Student: Which surface does this binder cover? It is an 87-residue minibinder against a YhcH/YjgK/YiaL family protein from Rikenellaceae.

Target sequence: MILDSIEQLQNYTAFLPAIEKVVAYMKTIDPKKLPAEKVYIDGENVFVIPSVAKGKGADEAMLEAHNVYADLQVCLGSGETFGWKDRNMCIKPTGEYSSESDIIFFEDQPTTYVSVASNEFVLFMPWDAHAPLIYDGEIVKLIFKIKVG

Starting binder: RRYSEDIERFLELLEEALRKMAGLDRKSRRRLFLQLRREAQNRGYNRVYEYVIDPLYKQYLKSGDDPEAFLRAFRRARDRLRKALRQ

Computed backbone of the complex, before any changes:
């Protein structure tokens, strides 16, 4: 898991080269006029999901993980908290991995909580189980999906 | 596969999942509904999230354990979404 300010995003291209396309896309964004729908940046290799959602309590947030895509989530609103756990330590799956949704869920409890502030990003790799949408209020973010699997 | 065809397939999966909710206890039904919400968001189906999933979750929080009422509400919300997508 990587948590940093957006200003540092280009420093991670050596780890994940497709981040270069995220940096370029972020320069085109008007935060007051987000796209209504998913936008393909590099076909299915890199795309972004704009998200406006009500936050929920930590007790309502469930650990999830992905196989095909890494999540690079940019906070545009006032904040979001994520639960986190090493996926390899998750022992309570609620069902099978869904290839159609690229998602699996766990009943395991997070071992860490991280708060992502405005103009910060969090990167979740397939080995990062995360419980999203913990916040008292509205969450405004961009979810970049970067193919890694 | 087209965006509208993907949504229709997802709506079919939602209906199947809601039918299975009738056989689950209250904690398991809440968990399944929250997972379906995450699946729609993770696919980027903002219209499905707005028109179908959020209204049904709010109804679940209000009314509790009537699976037939949820299926009827799902079908109404689905029909509203289909109409909106044609416009």
């Amino acid at each position: 898991m990587i948590l940093d300010s957006i200003e540092q995003l280009q420093n991670y291209t050596a780890f994940l080269p497709a981040i270069e396309k995220v940096v370029a896309y972020m320069k085109t964004i008007d935060p007051k006029k987000l796209p209504a729908e998913k936008v393909y940046i590099d076909g299915e290799n890199v795309f972004v999901i704009p998200s406006v959602a009500k936050g929920k309590g930590a007790d309502e947030a469930m650990l999830e993980a992905h196989n095909v895509y890494a999540d690079l989530q940019v906070c545009l609103g006032s904040g979001e908290t994520f639960g986190w756990k090493d996926r390899n330590m998750c022992i309570k799956p609620t069902g099978e991995y869904s290839s159609e949704s690229d998602i699996i869920f766990f009943e395991d409890q997070p071992t860490t909580y991280v708060s992502v502030a405005s103009n910060e990003f969090v990167l979740f790799m397939p080995w990062d189980a995360h419980a999203p949408l913990i916040y008292d209020g509205e969450i405004v973010k961009l979810i970049f999906k970067i193919k890694v699997g | 596969r087209r965006y509208s065809e993907d949504i229709e397939r997802f709506l079919e999966l939602l209906e199947e999942a809601l039918r299975k909710m009738a056989g689950l206890d209250r904690k398991s039904r809440r968990r399944l509904f929250l997972q379906l919400r995450r699946e729609a968001q993770n696919r980027g189906y903002n219209r499905v999230y707005e028109y179908v999933i959020d209204p049904l979750y709010k109804q679940y929080l209000k009314s509790g354990d009537d699976p037939e009422a949820f299926l009827r509400a799902f079908r109404r919300a689905r029909d509203r979404l289909r109409k909106a997508l044609r416009q």

Tutor: It covers a patch of strands and loops where charged side chains mingle with hydrophobic ones, mostly using its second helix. All structures and outcomes here are computed, and none comes from an experiment.

Student: If the first step swaps the binder's asparagine 42 to threonine, what would you anticipate?

Tutor: A decline in predicted binding, so Asn42 stays. From the second helix, it hydrogen-bonds to the target's Lys145 and Ser101 backbone and rests against Ile103. Threonine only grazes them, probably because it is too short to bridge that gap.

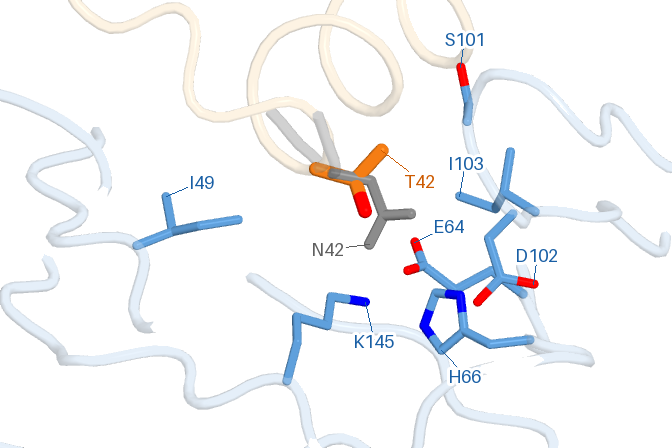
Asparagine 42 to threonine near target Ser101, Ile103 and Lys145, with the old side chain gray, the new orange and target residues blue. Dashes in these pictures mark polar contacts in a single prediction; the discussion ignores those that don't recur across predictions.

Student: Would arginine 9 to glutamate, arginine 38 to serine and glutamine 41 to arginine be preferred?

Tutor: No, the starting design is predicted to bind better. The binder loses salt bridges from Arg9 to target Glu100 and from Arg38 to target Glu64. Its new Arg41 lies against the target's Leu133 and Ile143, apparently too little compensation.

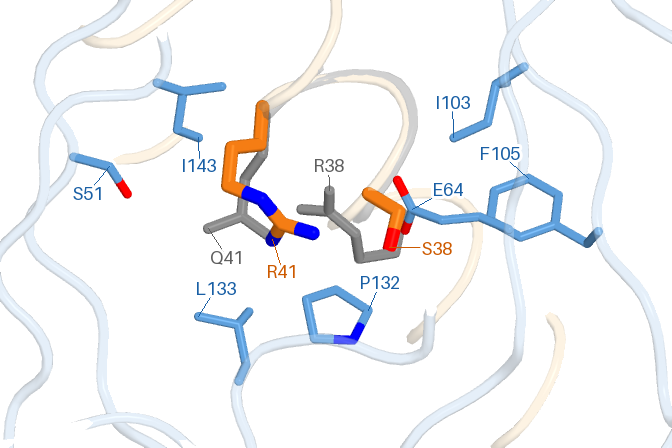
Arginine 38 to serine and glutamine 41 to arginine, near target Glu64, Phe105, Leu133 and Ile143.

Student: What would you expect from glutamate 39 to methionine?

Tutor: Much weaker predicted binding, with no reliable placement on the target. The binder's Glu39 hydrogen-bonds to target Ser101 and touches Ile103 and Phe105. Methionine gives up that polar link, which may help anchor this particular design.

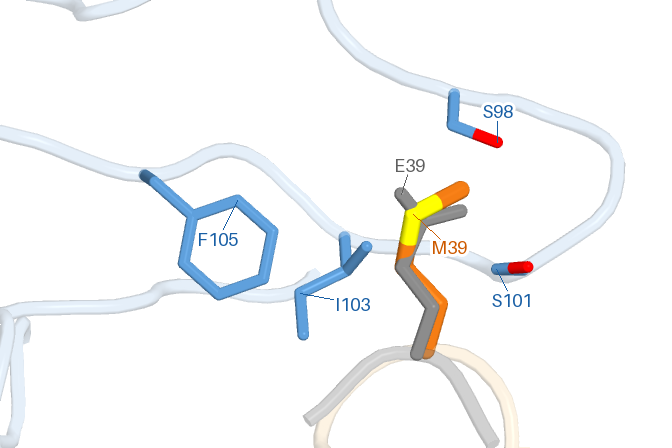
Glutamate 39 to methionine beside target Ser101, Ile103 and Phe105.

Student: How do arginine 9 to histidine and arginine 30 to histidine change affinity?

Tutor: They lower predicted affinity sharply, leaving the binding position uncertain. These arginines, on the first and second helices, pair with target Glu100 and Glu60 respectively. Shorter, mostly neutral histidine is probably a poor partner for such acids.

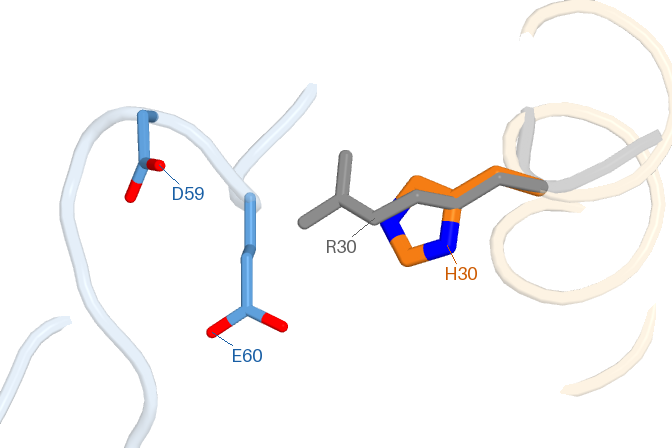
Arginine 30 to histidine near target Asp59 and Glu60, with the variant laid onto the earlier pose.

Student: Should arginine 30 to glutamine, glutamine 35 to tyrosine and glutamate 39 to lysine leave binding intact?

Tutor: Predicted binding becomes far worse, and no dependable complex forms. The swaps remove the charge facing target Glu60, add bulk against Met62 and Phe105, and reverse the charge beside Ser101. Any of these could be responsible.

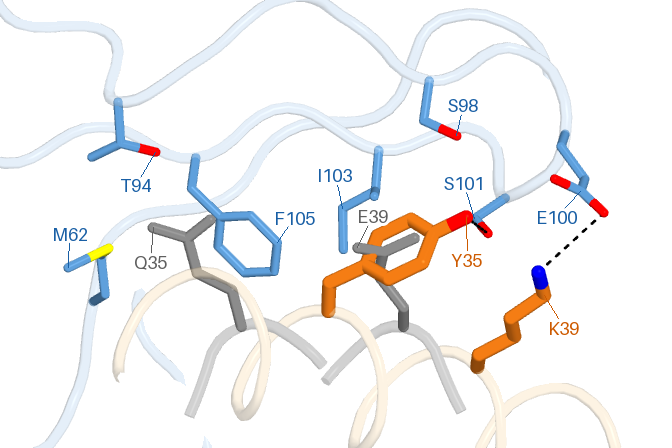
Glutamine 35 to tyrosine and glutamate 39 to lysine, near target Met62, Thr94, Ser101 and Phe105.

Student: What would you anticipate from glutamate 39 to tyrosine with arginine 47 to isoleucine?

Tutor: A steep predicted decline, without a trustworthy pose. A large ring replaces the binder's link to target Ser101, and isoleucine cannot reproduce the salt bridge from the third helix to target Glu37.

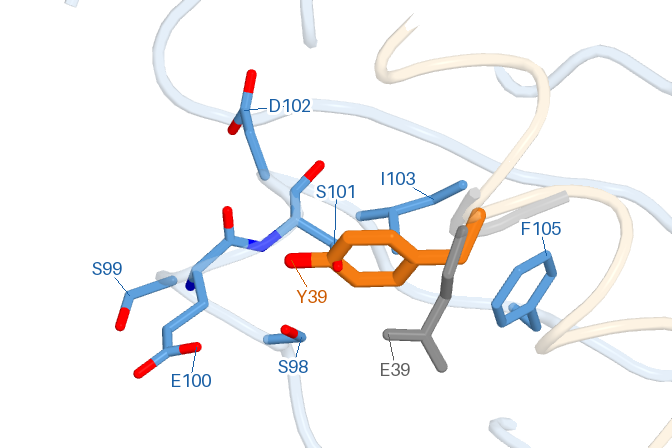
Glutamate 39 to tyrosine near target Ser101, Ile103 and Phe105, laid onto the earlier pose.

Student: Would arginine 26 to glutamate, arginine 38 to glutamine and glutamate 39 to methionine be preferred?

Tutor: No, the starting design is predicted to bind far better, and the variant finds no clear position. The binder's Arg26 had no lasting contact, while Arg38 paired with target Glu64. Methionine 39 alone already caused such a drop, so this says little about its companions.

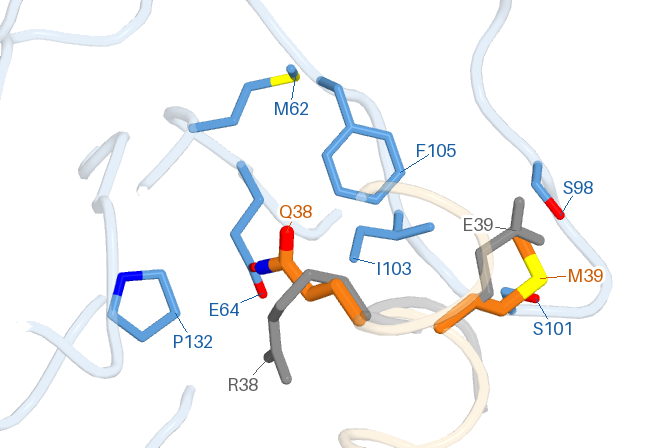
Arginine 38 to glutamine and glutamate 39 to methionine near target Glu64, Ser101 and Phe105, laid onto the earlier pose.

Student: What would you expect from glycine 44 to histidine?

Tutor: Much weaker predicted binding, with the pose in doubt. The binder's Gly44 sits in the loop after the second helix, just brushing target Glu37 and Ile49. A ring may crowd that spot or strain a turn suited to glycine.

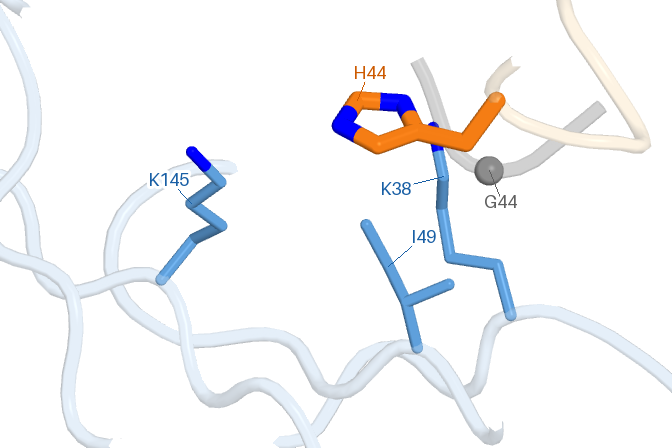
Glycine 44 to histidine near target Lys38, Ile49 and Lys145.

Student: How do tyrosine 3 to lysine and glutamine 35 to isoleucine change affinity?

Tutor: Predicted affinity falls greatly, and placement becomes unreliable. In the binder's first helix, Tyr3 hydrogen-bonded to target Glu37. Gln35 did so to target Thr94 while lying on Met62 and Phe105. Branched isoleucine may fit badly there, though either swap could be at fault.

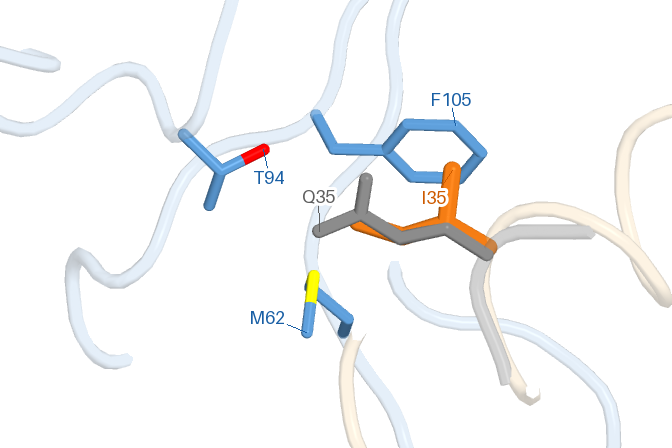
Glutamine 35 to isoleucine near target Met62, Thr94 and Phe105, laid onto the earlier pose.

Student: Should arginine 43 to threonine and tyrosine 57 to lysine leave binding intact?

Tutor: They make predicted binding far worse, with no settled pose. The binder's Arg43 engaged target Glu100 and Ser101, which short threonine may not reach. Its Tyr57, on the third helix, hydrogen-bonded to target Glu60. Their effects cannot be separated.

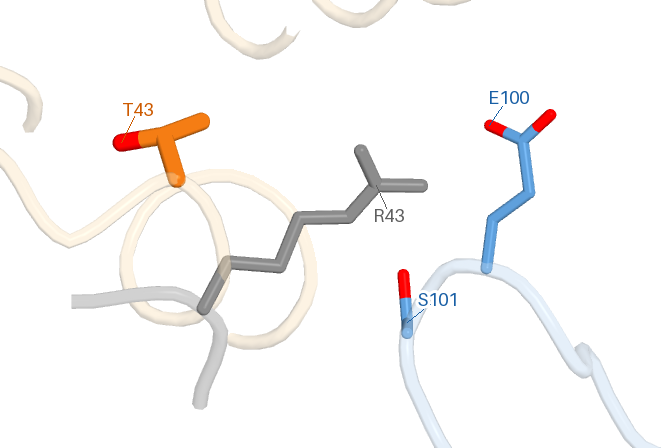
Arginine 43 to threonine near target Glu100 and Ser101, laid onto the earlier pose.

Student: What would you anticipate from arginine 38 to glutamate with arginine 47 to aspartate?

Tutor: A large predicted decline, again without a convincing complex. These arginines paired with target Glu64 and Glu37 respectively, so the swaps probably turn attraction into repulsion.

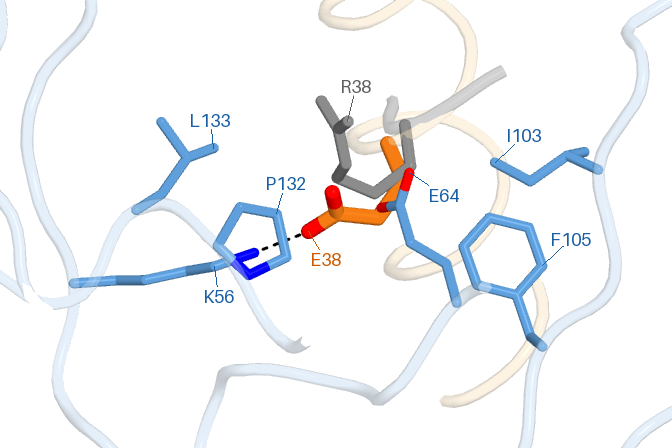
Arginine 38 to glutamate near target Lys56, Glu64, Phe105 and Pro132.

Student: Would glutamine 41 to lysine be preferred?

Tutor: No, the starting design is predicted to bind far better, and the variant cannot be placed reliably. The binder's Gln41 only skims target Ile49, Ser51, Ala53 and Leu133, so lost contacts hardly explain it. Positive charge may be unwelcome here.

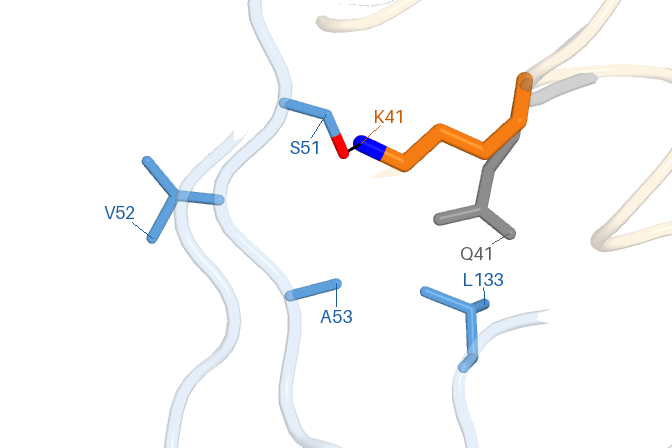
Glutamine 41 to lysine near target Ser51, Ala53 and Leu133.

Student: What would you expect from glutamine 41 to glutamate with arginine 43 to methionine?

Tutor: Stronger predicted binding, making this the best design so far, and both swaps carry forward. The binder's Glu41 still only skims the surface. Its Met43 keeps contact with target Ser101 but gives up the salt bridge to Glu100, against which the binder's Leu13 now rests. Less positive charge may suit the nearby target lysines, though the contacts give no clear cause.

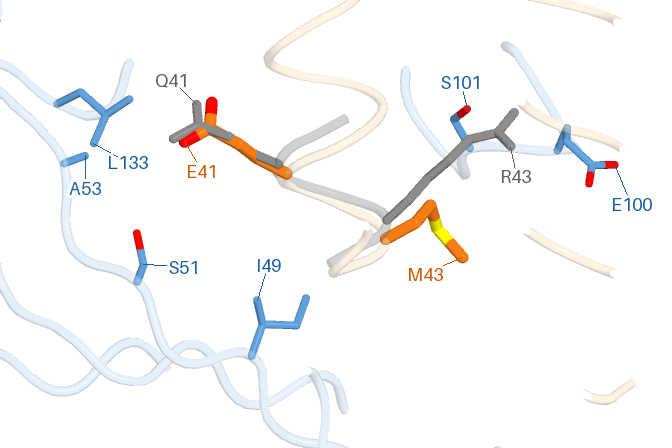
Glutamine 41 to glutamate and arginine 43 to methionine, near target Ile49, Leu133, Glu100 and Ser101.

Student: How do glutamine 35 to methionine, arginine 37 to histidine and arginine 38 to glutamine change affinity?

Tutor: They raise predicted affinity, and all carry into the new best design so far. The binder's Met35 trades a hydrogen bond for packing across target Met62, Thr94 and Phe105. His37 settles against target Lys56 and Leu133, where arginine had no lasting contact.

The binder's Gln38 replaces a salt bridge with hydrogen bonds to target Lys56, Glu64 and the Met62 backbone, while still touching Phe105 and Pro132. An amide both donates and accepts, which plausibly suits neighbours of opposite charge. The credit belongs to the set.

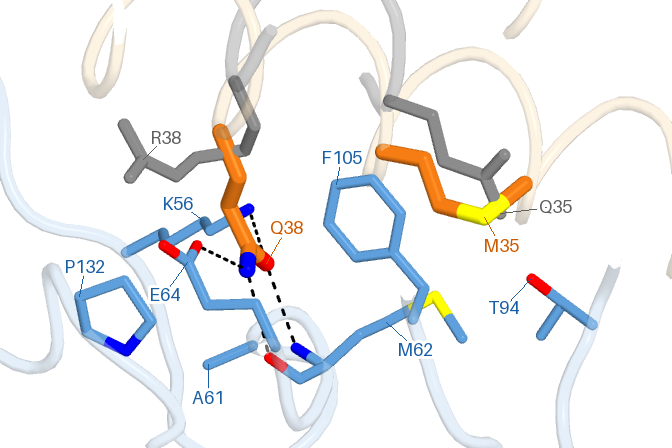
Glutamine 35 to methionine and arginine 38 to glutamine, among target Lys56, Met62, Glu64, Thr94 and Phe105.

Student: Should lysine 58 to aspartate and aspartate 65 to alanine leave binding intact?

Tutor: Predicted binding worsens, so neither is kept. On the third helix, Asp58 turns a like-charge encounter with target Lys54 into a salt bridge, while the binder's loop position 65 stays out of contact. However, the binder's Leu34 loses its backbone hydrogen bond to target Lys56, and His37 leaves target Leu133. Those losses may outweigh the new pairing.

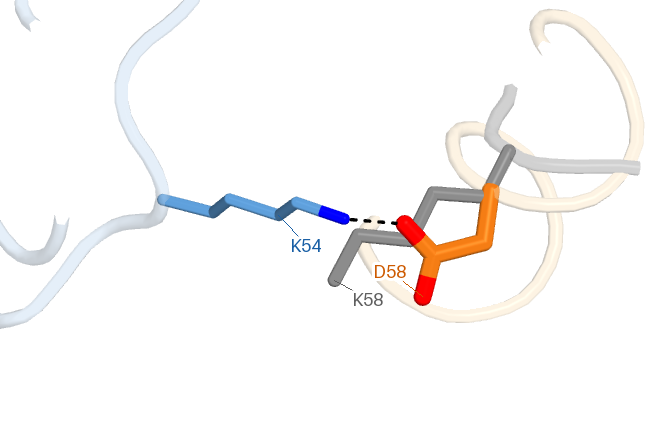
Lysine 58 to aspartate beside target Lys54, with the old binder laid onto the new pose.

Student: What would you anticipate from lysine 27 to isoleucine, leucine 34 to arginine and methionine 43 to leucine?

Tutor: A severe predicted decline, with no credible pose. The binder's Lys27 had no regular contact, Met43 rested on target Ser101, and Leu34 lay against target Glu60 with its backbone bonded to Lys56. Arginine might crowd that lysine, but no swap is isolated.

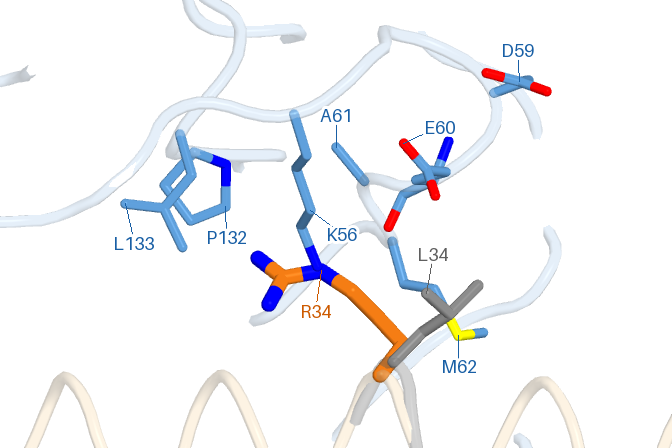
Leucine 34 to arginine near target Lys56, Glu60 and Met62, laid onto the earlier pose.

Student: Would leucine 56 to alanine be preferred?

Tutor: Yes, it is predicted to bind better and becomes the best design so far. Neither side chain at this third-helix position holds a target contact, so the effect is presumably indirect, perhaps letting the helices settle differently. The binder's Arg31 gains contact with target Thr94, His37 hydrogen-bonds to target Lys56, and Asn46 to the target's Val52 backbone. A salt bridge from binder Arg30 to target Asp59 disappears.

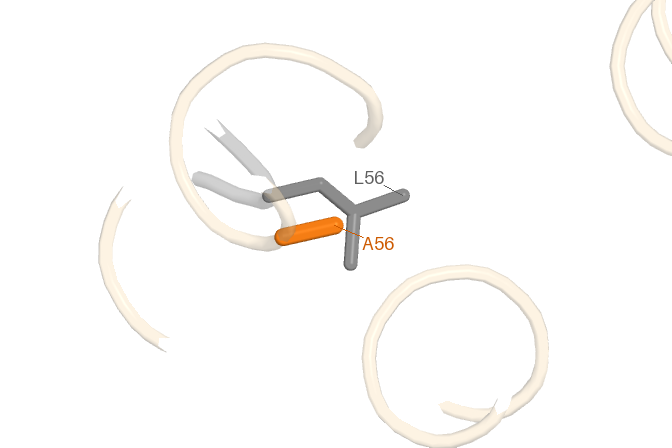
Leucine 56 to alanine, with no target residue close enough to be drawn.

Student: What would you expect from lysine 27 to arginine with lysine 58 to aspartate?

Tutor: Weaker predicted binding, so both are dropped. The new side chains merely graze target Asp59 and Lys54 respectively. Meanwhile the binder's Arg31 leaves target Thr94, Leu34 leaves target Met62, and His37 loses its hydrogen bond to target Lys56. Gains elsewhere, including binder Glu41 bonding to target Ser51, apparently fall short.

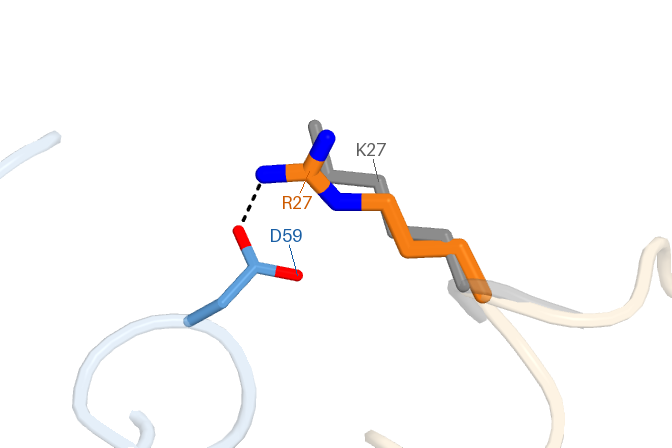
Lysine 27 to arginine near target Asp59, with the old binder laid onto the new pose.

Student: How do glutamate 39 to methionine and aspartate 54 to glutamate change affinity?

Tutor: Predicted affinity is about unchanged, so neither is adopted. The binder's Met39 exchanges target Ser101 for packing on Phe105, and its longer Glu54 reaches a salt bridge with target Lys54. The same methionine was very costly in the starting design, so the reworked interface or the new bridge may cushion it.

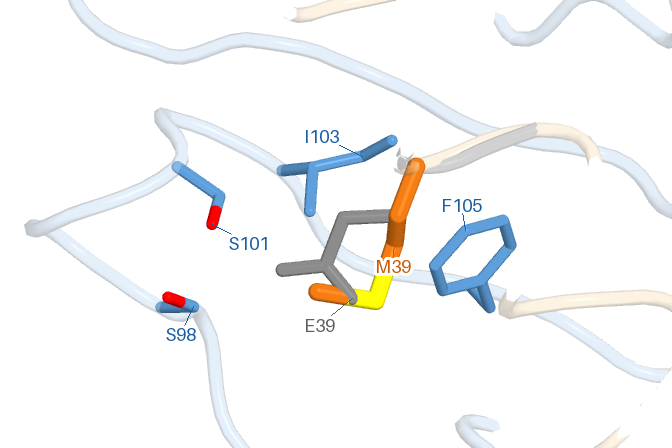
Glutamate 39 to methionine near target Ser101, Ile103 and Phe105.

Student: Which design is best overall?

Tutor: The one carrying Met35, His37, Gln38, Glu41, Met43 and Ala56. It is predicted to bind far better than the start, with a confidently modelled interface.

Final binder: RRYSEDIERFLELLEEALRKMAGLDRKSRRRLFLMLHQEAENMGYNRVYEYVIDPAYKQYLKSGDDPEAFLRAFRRARDRLRKALRQ

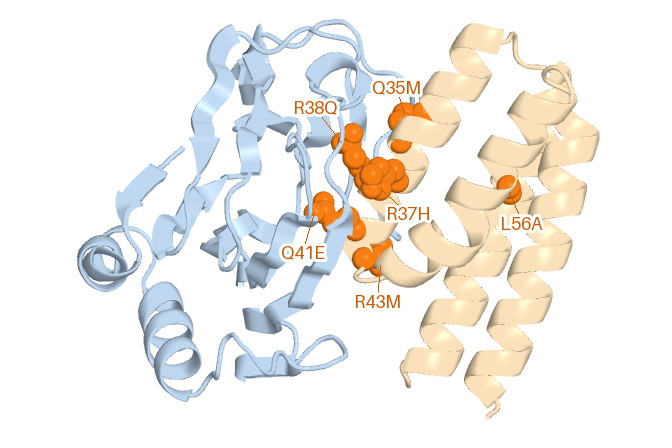
The final complex, with the target pale blue, the binder pale orange and side chains that differ from the start as orange spheres.

Student: So what does this target want from a binder?

Tutor: The predictions favor a second helix combining hydrophobic packing with well-placed polar groups. Binder Leu34 and Met35 cover target Met62, with Met35 reaching Phe105. Largely neutral His37 and Gln38 hydrogen-bond to target Lys56, and Gln38 also to Glu64. Binder Asn42 bridges the target's Ser101 backbone and Lys145, while Glu39 and Met43 meet Ser101.

Charge seems to work best where it has a partner: binder Arg9 with target Glu100, Arg31 with Glu107, and Glu41 with Lys141, despite the target's nearby Glu80. Small residues are favored at binder positions 44 and 56.

The predictions argue against positive charge at binder position 41, threonine at 42, histidine at 44 and, less certainly, acids at 38, 47 and 58. Position 39 depends on context, and a new peripheral salt bridge does not guarantee better predicted binding.